# Side-chain swaps in a nanobody designed against a Mob1/phocein family protein

The starting design was a nanobody (VHH) modelled against a Mob1/phocein family protein from Strongyloidea, possibly a single domain of it. All structures and binding outcomes described here came from computational prediction, and none was measured.

Target sequence: MYGVIAEVCTKQSCPTMSGGSKYEYLWQDGAEYKKPTRVAAPDYMMLLMDWIEVRINDENIFPTSTNVPFPKDFRQICKKILTRLFRVFVHVYIHHFDRLVDIGAVCFVP

Starting nanobody: QVQLQESGGGLVQAGGSLRLSCAASGNSRSLRIMGWYRQAPGKEREFVAAILVTGLTNYADSVKGRFTISRDNAKNTVYLQMNSLKPEDTAVYYCASNQGKYWGQGTQVTVSS

Here is the predicted structure of the unmutated complex.
Amino acid sequence: MYGVIAEVCTKQSCPTMSGGSKYEYLWQDGAEYKKPTRVAAPDYMMLLMDWIEVRINDENIFPTSTNVPFPKDFRQICKKILTRLFRVFVHVYIHHFDRLVDIGAVCFVP
Amino acid sequence: QVQLQESGGGLVQAGGSLRLSCAASGNSRSLRIMGWYRQAPGKEREFVAAILVTGLTNYADSVKGRFTISRDNAKNTVYLQMNSLKPEDTAVYYCASNQGKYWGQGTQVTVSS
Repeated sequence: MYGVIAEVCTKQSCPTMSGGSKYEYLWQDGAEYKKPTRVAAPDYMMLLMDWIEVRINDENIFPTSTNVPFPKDFRQICKKILTRLFRVFVHVYIHHFDRLVDIGAVCFVP
Repeated sequence: QVQLQESGGGLVQAGGSLRLSCAASGNSRSLRIMGWYRQAPGKEREFVAAILVTGLTNYADSVKGRFTISRDNAKNTVYLQMNSLKPEDTAVYYCASNQGKYWGQGTQVTVSS
């Protein structure tokens, strides 16, 4: 899905990460982007993929051993991951709906 | 695994320039974000600049207009062109990737007055 959307979701078509006219999502990660930063939607998605990959592979967040407990803030970490993924879904659904119909991910509704 | 190797550090007079390089090796996948951090003696490590595989750059306020980050995706190499150097830029400069999952060993930059 990401690769197919990347053909239509470009810096030119989506210069900000938006969810319709009501929402603009700024990137912030406490590392390379300490301040909330406006970025194009494809850059937001790239930053998010990297940010998620690091966290999913962190044994101190998602332990693979019974000897390592979940962190005290595990639920809040998961909520943040899901919230950021939801922003991507909202952007694609609102701004690239025609592409979703073309690939058969949703039904066309006039 | 990814290994990061910095080069290009040294001693330079204030107002001078240096170009740092960081070559990534190991995993054949391209790294999405590469960047530079620096740490002066007795201070916390601080963000300097980052660049995405797409070319998007971000800079710390203290270096904007003086430093330029770039990358060669074919070589998995990132560069930091440092111009108009000040004594305050003296630090060990670290190449980093994946939000600090991978770090280089650091290269010393010393700016004399």

Residues are numbered sequentially along each chain, without an antibody numbering scheme. The nanobody lay across a helical surface and its neighbouring loops. In CDR1, R29 and R32 formed salt bridges with target E53, and R32 also paired with target D50. In CDR2, L52 and V53 rested on target M46, while T54 and L56 met target D43. The binder's I33, F47, A50 and N58 gathered around the target loop residue E32, and Q99 in CDR3 reached target D29, W51 and R55.

Each variant was made from, and compared with, the best design at that point, called the template.

## 1. N58→M

This CDR2 swap brought a large predicted loss. The asparagine had hydrogen-bonded to the backbone of target E32 and lain against target Y33. Methionine cannot donate that bond, which may explain the result, but the variant could not be placed reliably enough to tell.

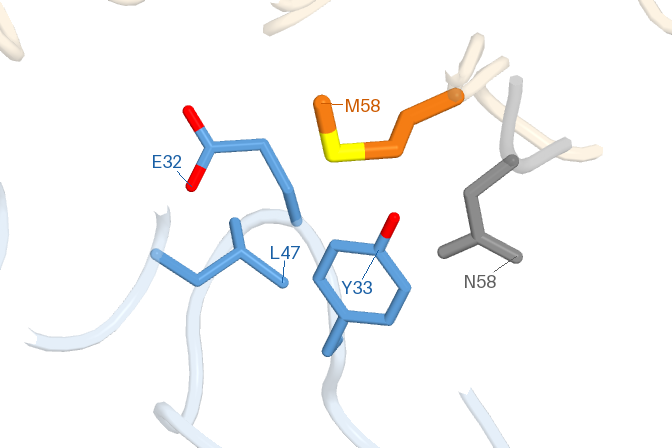
N58→M near target E32, Y33 and L47, with the old side chain in gray, the new one in orange and target residues in blue. These views use one predicted model apiece and draw its polar contacts as dashes; the description keeps to bonds found in a majority of the models.

## 2. L56→Y

With tyrosine at this CDR2 position, the design ranked far lower. Leucine had fitted against target V39 and D43. The variant had no dependable pose, so it is only an inference that the ring was too bulky for the space.

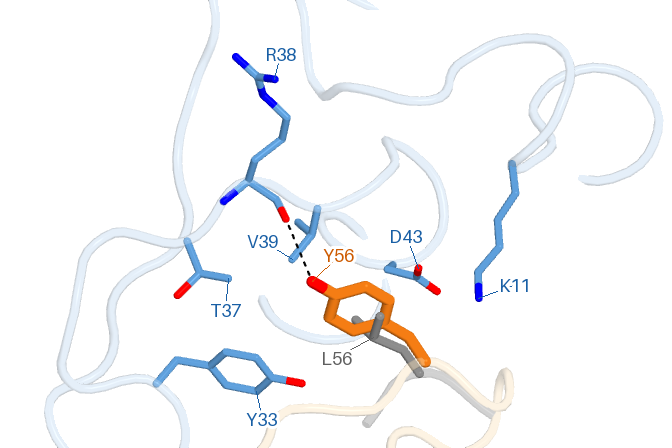
L56→Y with target K11, Y33, V39 and D43.

## 3. N58→K

Lysine at this CDR2 site gave a predicted loss. It touched target E32 and Y33, but the backbone hydrogen bond disappeared and no salt bridge replaced it. Binder I33 also left target E32, and framework D61 parted from target K35. A short, well-placed polar group seemed more useful here than an opposite charge.

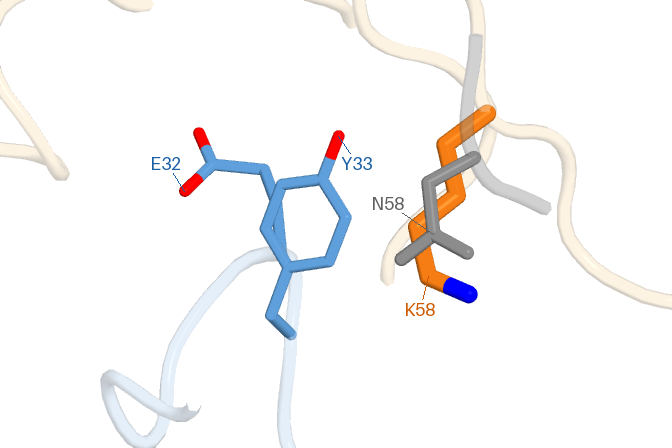
N58→K beside target E32 and Y33.

## 4. R32→F + N58→D

These swaps, in CDR1 and CDR2, ranked far lower and left the binding mode uncertain. Phenylalanine could not reproduce the arginine's salt bridges to target D50 and E53. Aspartate removed the amide donor at binder position 58 and put negative charge near target E32. Either could have been responsible.

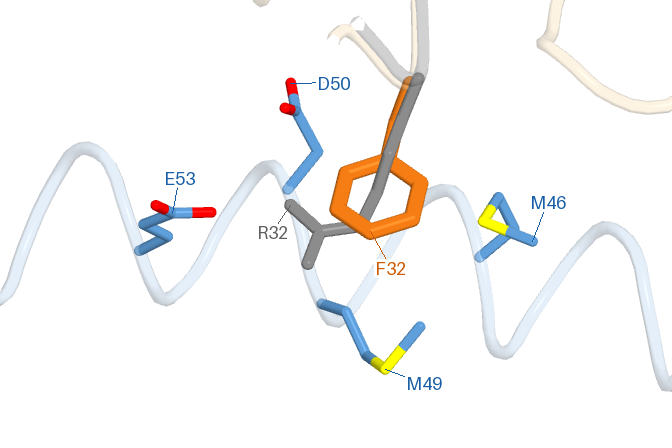
R32→F with target M46, M49, D50 and E53, the variant being superimposed on the earlier design's pose.

## 5. Q99→Y + K101→Q

Changing these CDR3 residues produced a predicted loss. Tyrosine kept a hydrogen bond to target D29 and lay against D29, D50 and W51, but lacked the glutamine's bond to target R55. Binder position 101 stayed peripheral, brushing target V54 instead of N57, and binder I33 lost target E32. The added ring contact brought no net benefit in this pair.

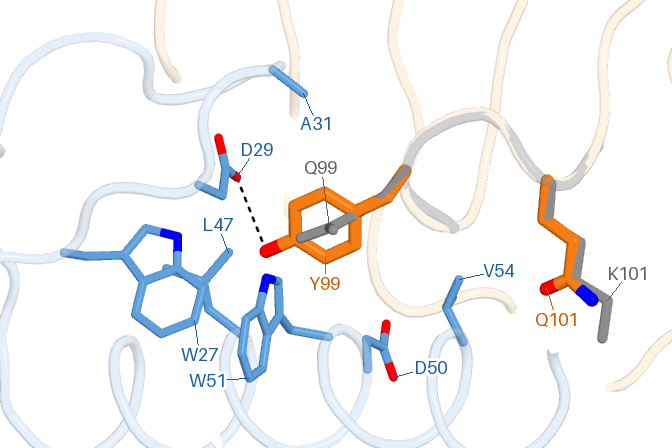
Q99→Y + K101→Q with target D29, D50, W51 and V54.

## 6. I33→T + T54→S + L56→S

The ranking was essentially unchanged by these CDR1 and CDR2 swaps, and they were not carried forward. Binder T33 traded packing on target E32 for a hydrogen bond to target D50. S54 held target D43 but lost the backbone bond to K11, while S56 bonded to both of those target residues. Binder Q99 exchanged target R55 for the backbone of L47. The gains and losses may simply have cancelled.

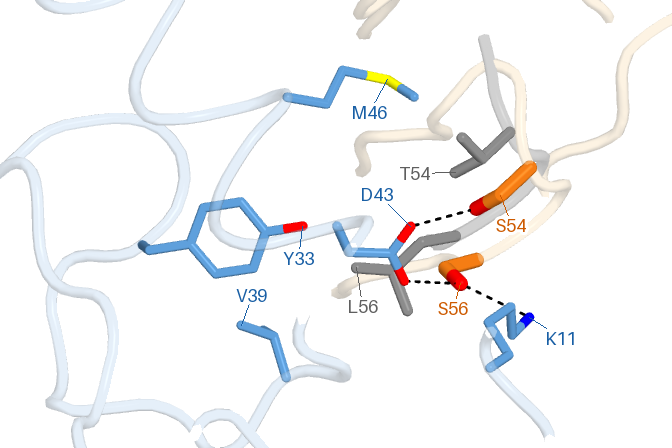
L56→S + T54→S with target K11, V39, D43 and M46.

## 7. N98→L

Leucine in this CDR3 position gave a predicted gain and became part of the template. Asparagine had only grazed target D50 and V54, whereas leucine settled against target D50 and E53. Binder I33 moved from target E32 to M46, and framework Y37 met target E32, although binder R32 gave up its salt bridge to E53. The larger side chain probably filled underused space along the helix.

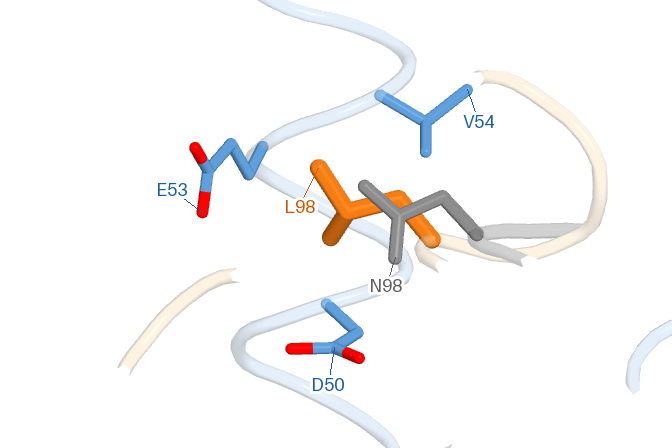
N98→L against target D50, E53 and V54.

## 8. T54→S

Made alone, this CDR2 swap ranked lower. Serine preserved the hydrogen bond to target D43 but not the threonine's packing on target M46. Binder Y37 and L98 also lost contact with target E32 and E53, respectively. Threonine's methyl group apparently contributed, and the other swaps in variant 6 may have masked its absence.

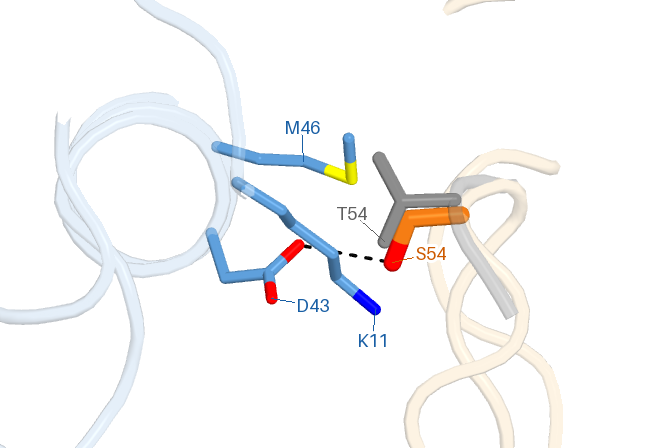
T54→S with target K11, D43 and M46.

## 9. L52→E + T54→D

A large predicted loss followed these CDR2 swaps, and no trustworthy pose emerged. Leucine had covered target D43, M46 and L47, and threonine had hydrogen-bonded to D43. Carboxylates would be expected to repel that aspartate and to sit poorly on the hydrophobic residues beside it, though their separate effects were not resolved.

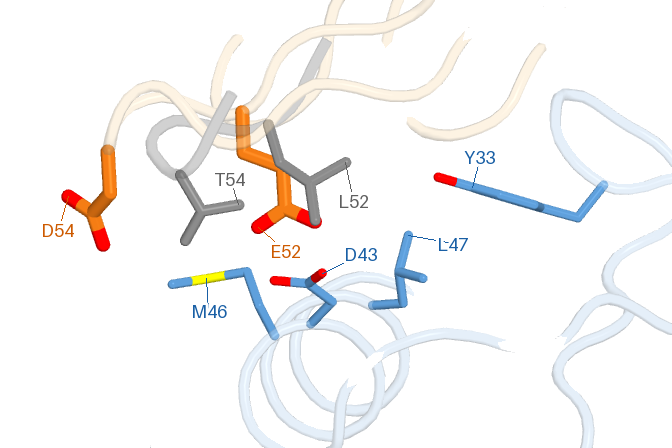
L52→E + T54→D near target D43, M46 and L47.

## 10. R29→D + L56→S

This CDR1 and CDR2 pair ranked higher, and both swaps entered the template. Serine replaced the leucine's packing on target V39 and D43 with hydrogen bonds to target K11 and D43. The binder's new D29 only skimmed target D50, giving up the salt bridge to target E53, which binder R32 regained. The serine offers the more obvious explanation, since a hydroxyl can serve both a lysine and an aspartate, but it was never tested alone.

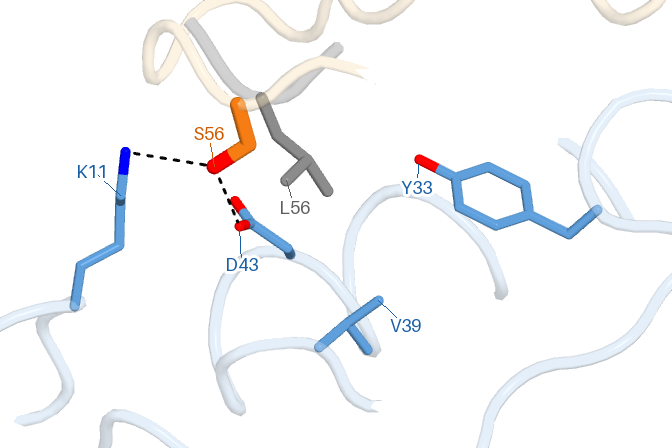
L56→S with target K11, Y33, V39 and D43.

## 11. Q99→I

Isoleucine at this CDR3 site led to a predicted loss. Glutamine had hydrogen-bonded to target D29 and rested on target W51, whereas isoleucine met only target D50. Binder R32 lost its salt bridge to target E53, and packing around target M46 and L47 shifted. The position seemed to need both reach and polarity, since the longer, polar tyrosine had at least kept the bond to target D29.

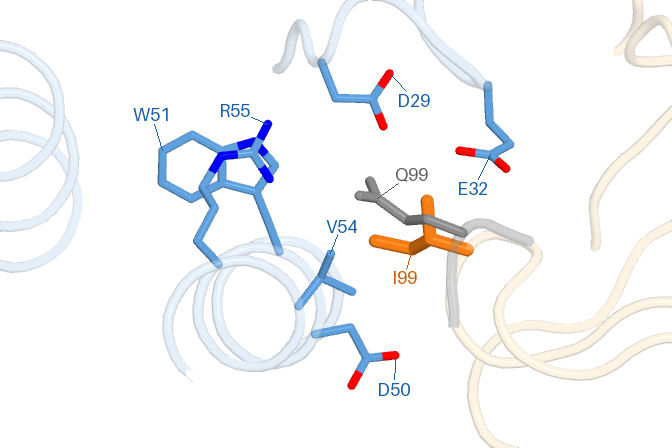
Q99→I among target D29, D50, W51 and R55.

## 12. R32→I + S56→A + K101→H

With a swap in each CDR, this variant ranked far lower. Isoleucine lay on target M46 and D50 but could not form the arginine's salt bridges to D50 and E53. Alanine lost the serine's bonds to target K11 and D43, and binder T54 also let go of K11. Histidine remained marginal, near target V54. Stripping polar anchors from separate parts of the interface was the likely cause.

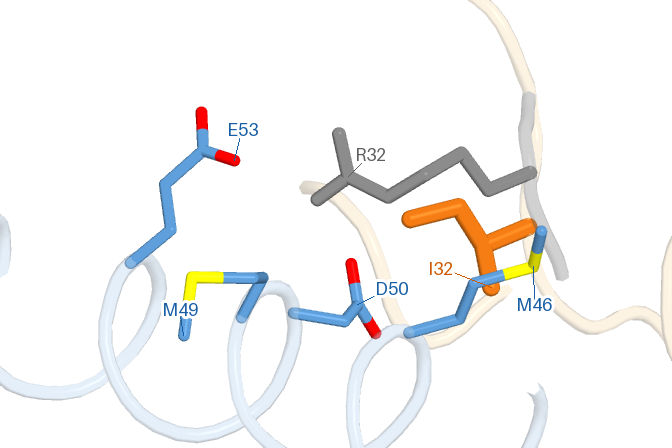
R32→I with target M46, M49, D50 and E53.

## 13. D29→F + I33→A + L98→T

The predicted loss from these CDR1 and CDR3 swaps was large. Phenylalanine found no consistent partner. Alanine barely reached target L47 and D50, which isoleucine had covered, and threonine largely withdrew from the leucine's place on target D50, E53 and V54. Shrinking both side chains probably left the helix underpacked, although no single swap can be blamed.

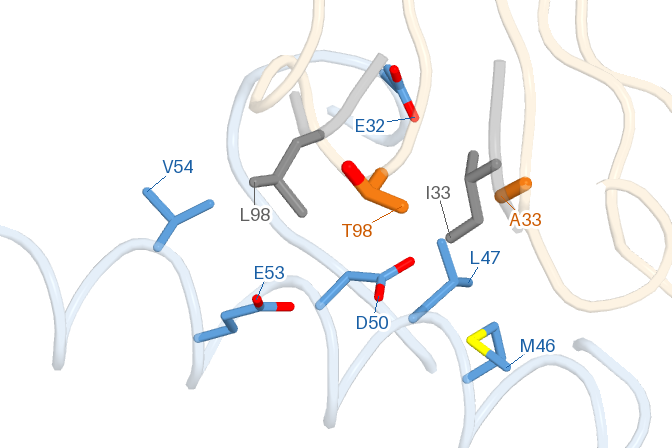
L98→T + I33→A with target M46, L47, D50, E53 and V54.

## 14. A50→V + N58→G

This CDR2 pair ranked far below the template. Valine pressed on target E32 and Y33, where alanine had only lightly met E32. Glycine abandoned the asparagine's backbone hydrogen bond and ring contact with that same loop, and binder Q99 lost its bond to target D29. The result agreed with the earlier losses at binder position 58, though crowding by valine may have contributed.

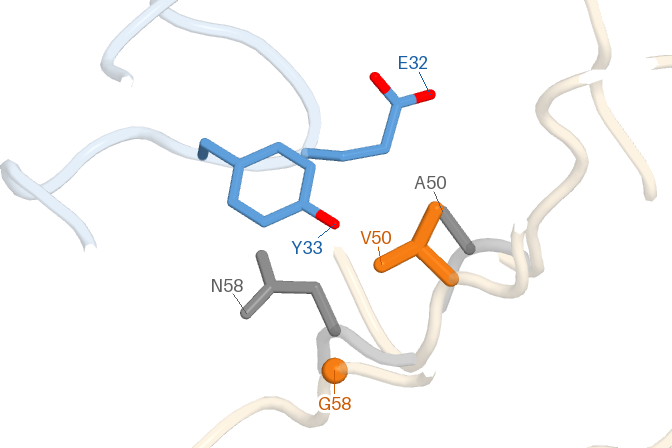
A50→V + N58→G beside target E32 and Y33.

## 15. L52→I + V53→L + L98→Y

Together these CDR2 and CDR3 swaps gave a predicted gain, and all were carried forward. Binder I52 added target L47 to its contacts with D43 and M46, and L53 stayed on M46. Where leucine had lain on target D50, E53 and V54, tyrosine packed among target D29, E32, L47, D50 and W51 and hydrogen-bonded to W27 and D29.

Binder R32 gained a backbone bond to target D50, while Q99 lost its former contacts with target D29 and W51. A ring spanning helix and loop, with a hydroxyl for the polar end, plausibly drove the gain, but the CDR2 swaps may have shared in it.

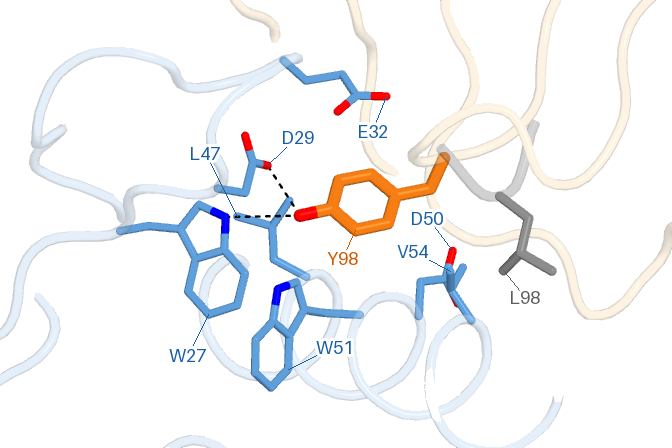
L98→Y among target W27, D29, E32, L47, D50 and W51.

## 16. T54→Y + Y98→H

The design ranked far lower with these CDR2 and CDR3 swaps. Binder Y54 still touched target M46 but lost the hydrogen bonds to K11 and D43. The shorter H98 bonded to target D29 and D50 and kept L47 and W51, yet no longer reached W27 or E32. Binder R32 also loosened from target M49 and D50. Both sites were disturbed, so their shares of the loss remained unknown.

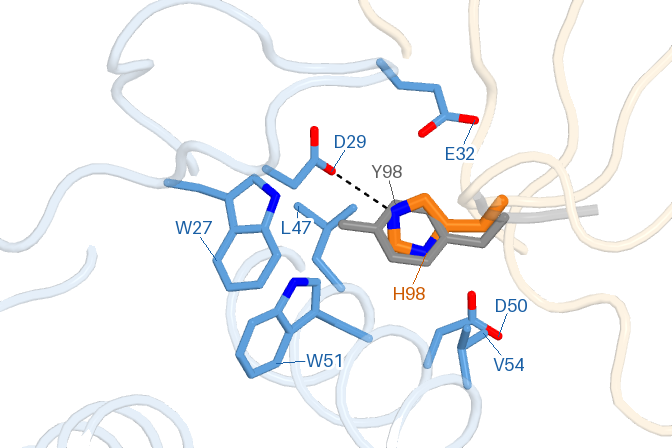
Y98→H with target W27, D29, E32, D50 and W51.

## 17. T54→N + Q99→N

Asparagine at these CDR2 and CDR3 sites caused a large predicted loss, with no reliable placement on the target. In the template, T54 tied together target K11, D43 and M46, while Q99 now hydrogen-bonded to target R55 and the backbone of D29. The shorter amide may not have spanned that gap, and asparagine also lacked the threonine's methyl group.

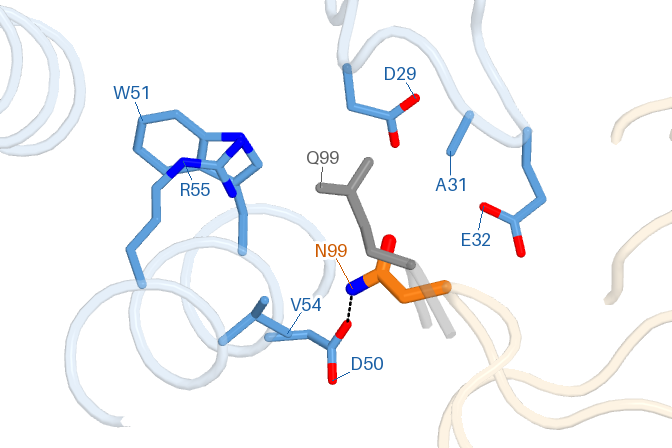
Q99→N near target D29, E32, V54 and R55.

## 18. I52→V + L53→Q + N58→S

These CDR2 swaps ranked far lower. Valine kept target M46 and L47 but lost D43, glutamine remained on M46, and serine preserved the asparagine's contacts with target E32 and Y33. Binder R32 lost target M49 and its backbone bond to D50. Weaker hydrophobic cover of the helix is possible, but such modest contact changes did not explain the size of the loss.

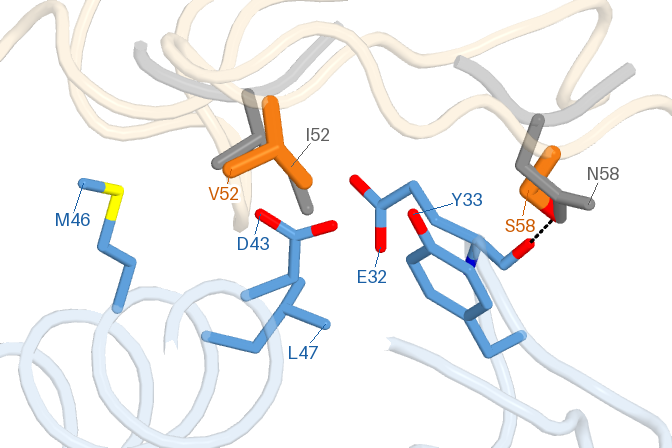
I52→V + N58→S with target E32, Y33, D43, M46 and L47.

## 19. A50→K

Lysine at this CDR2 position brought a large predicted loss. Alanine had simply rested on target E32, whereas lysine also packed on and hydrogen-bonded to target Y33, without forming a salt bridge. Meanwhile binder N58 lost its bond to the E32 backbone, I52 left target L47, and R32 lost its backbone bond to target D50. The long side chain appeared to displace better contacts than it made.

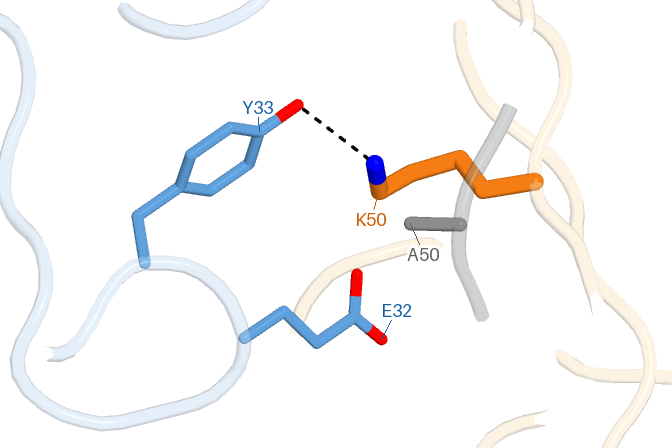
A50→K beside target E32 and Y33.

## The final design

Variant 15 was the best overall and ranked far higher than the start, with a confidently predicted interface. It differed from the start by R29→D + L52→I + V53→L + L56→S + N98→Y.

Final nanobody: QVQLQESGGGLVQAGGSLRLSCAASGNSDSLRIMGWYRQAPGKEREFVAAIILTGSTNYADSVKGRFTISRDNAKNTVYLQMNSLKPEDTAVYYCASYQGKYWGQGTQVTVSS

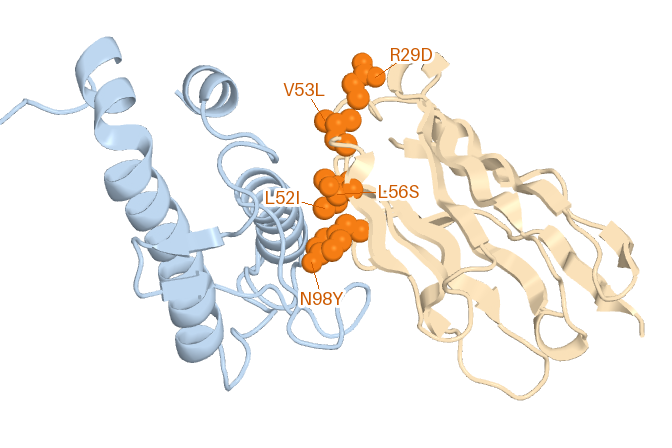
The final complex, with the target in pale blue, the binder in pale orange and the side chains that differ from the start as orange spheres.

## What this target asks of a binder

Along the target helix, the predictions favored hydrophobic cover of M46 and L47, supplied by binder I33, I52 and L53, and an arginine at binder position 32 to pair with target D50 and E53. Between helix and loop, they favored a large side chain at binder position 98. Leucine improved on asparagine, and the best design had a tyrosine reaching target W27 and D29. Evidence for several of these preferences came only from combined swaps.

The polar edges favored closely fitted hydrogen-bonding groups. Binder T54 and S56 served target K11 and D43, binder N58 held the backbone of target E32, and binder Q99 linked target D29 to R55. Binder position 50 fared best as alanine, alongside framework Y37 and F47 on target E32.

The predictions disfavored bulk at binder positions 50 and 56, carboxylates facing target D43, and replacement of binder R32, T54, N58 or Q99. Lysine near target E32 lowered the ranking at both sites tried, so an opposite charge alone was not enough, and new contacts seemed of little use when they displaced established hydrogen bonds.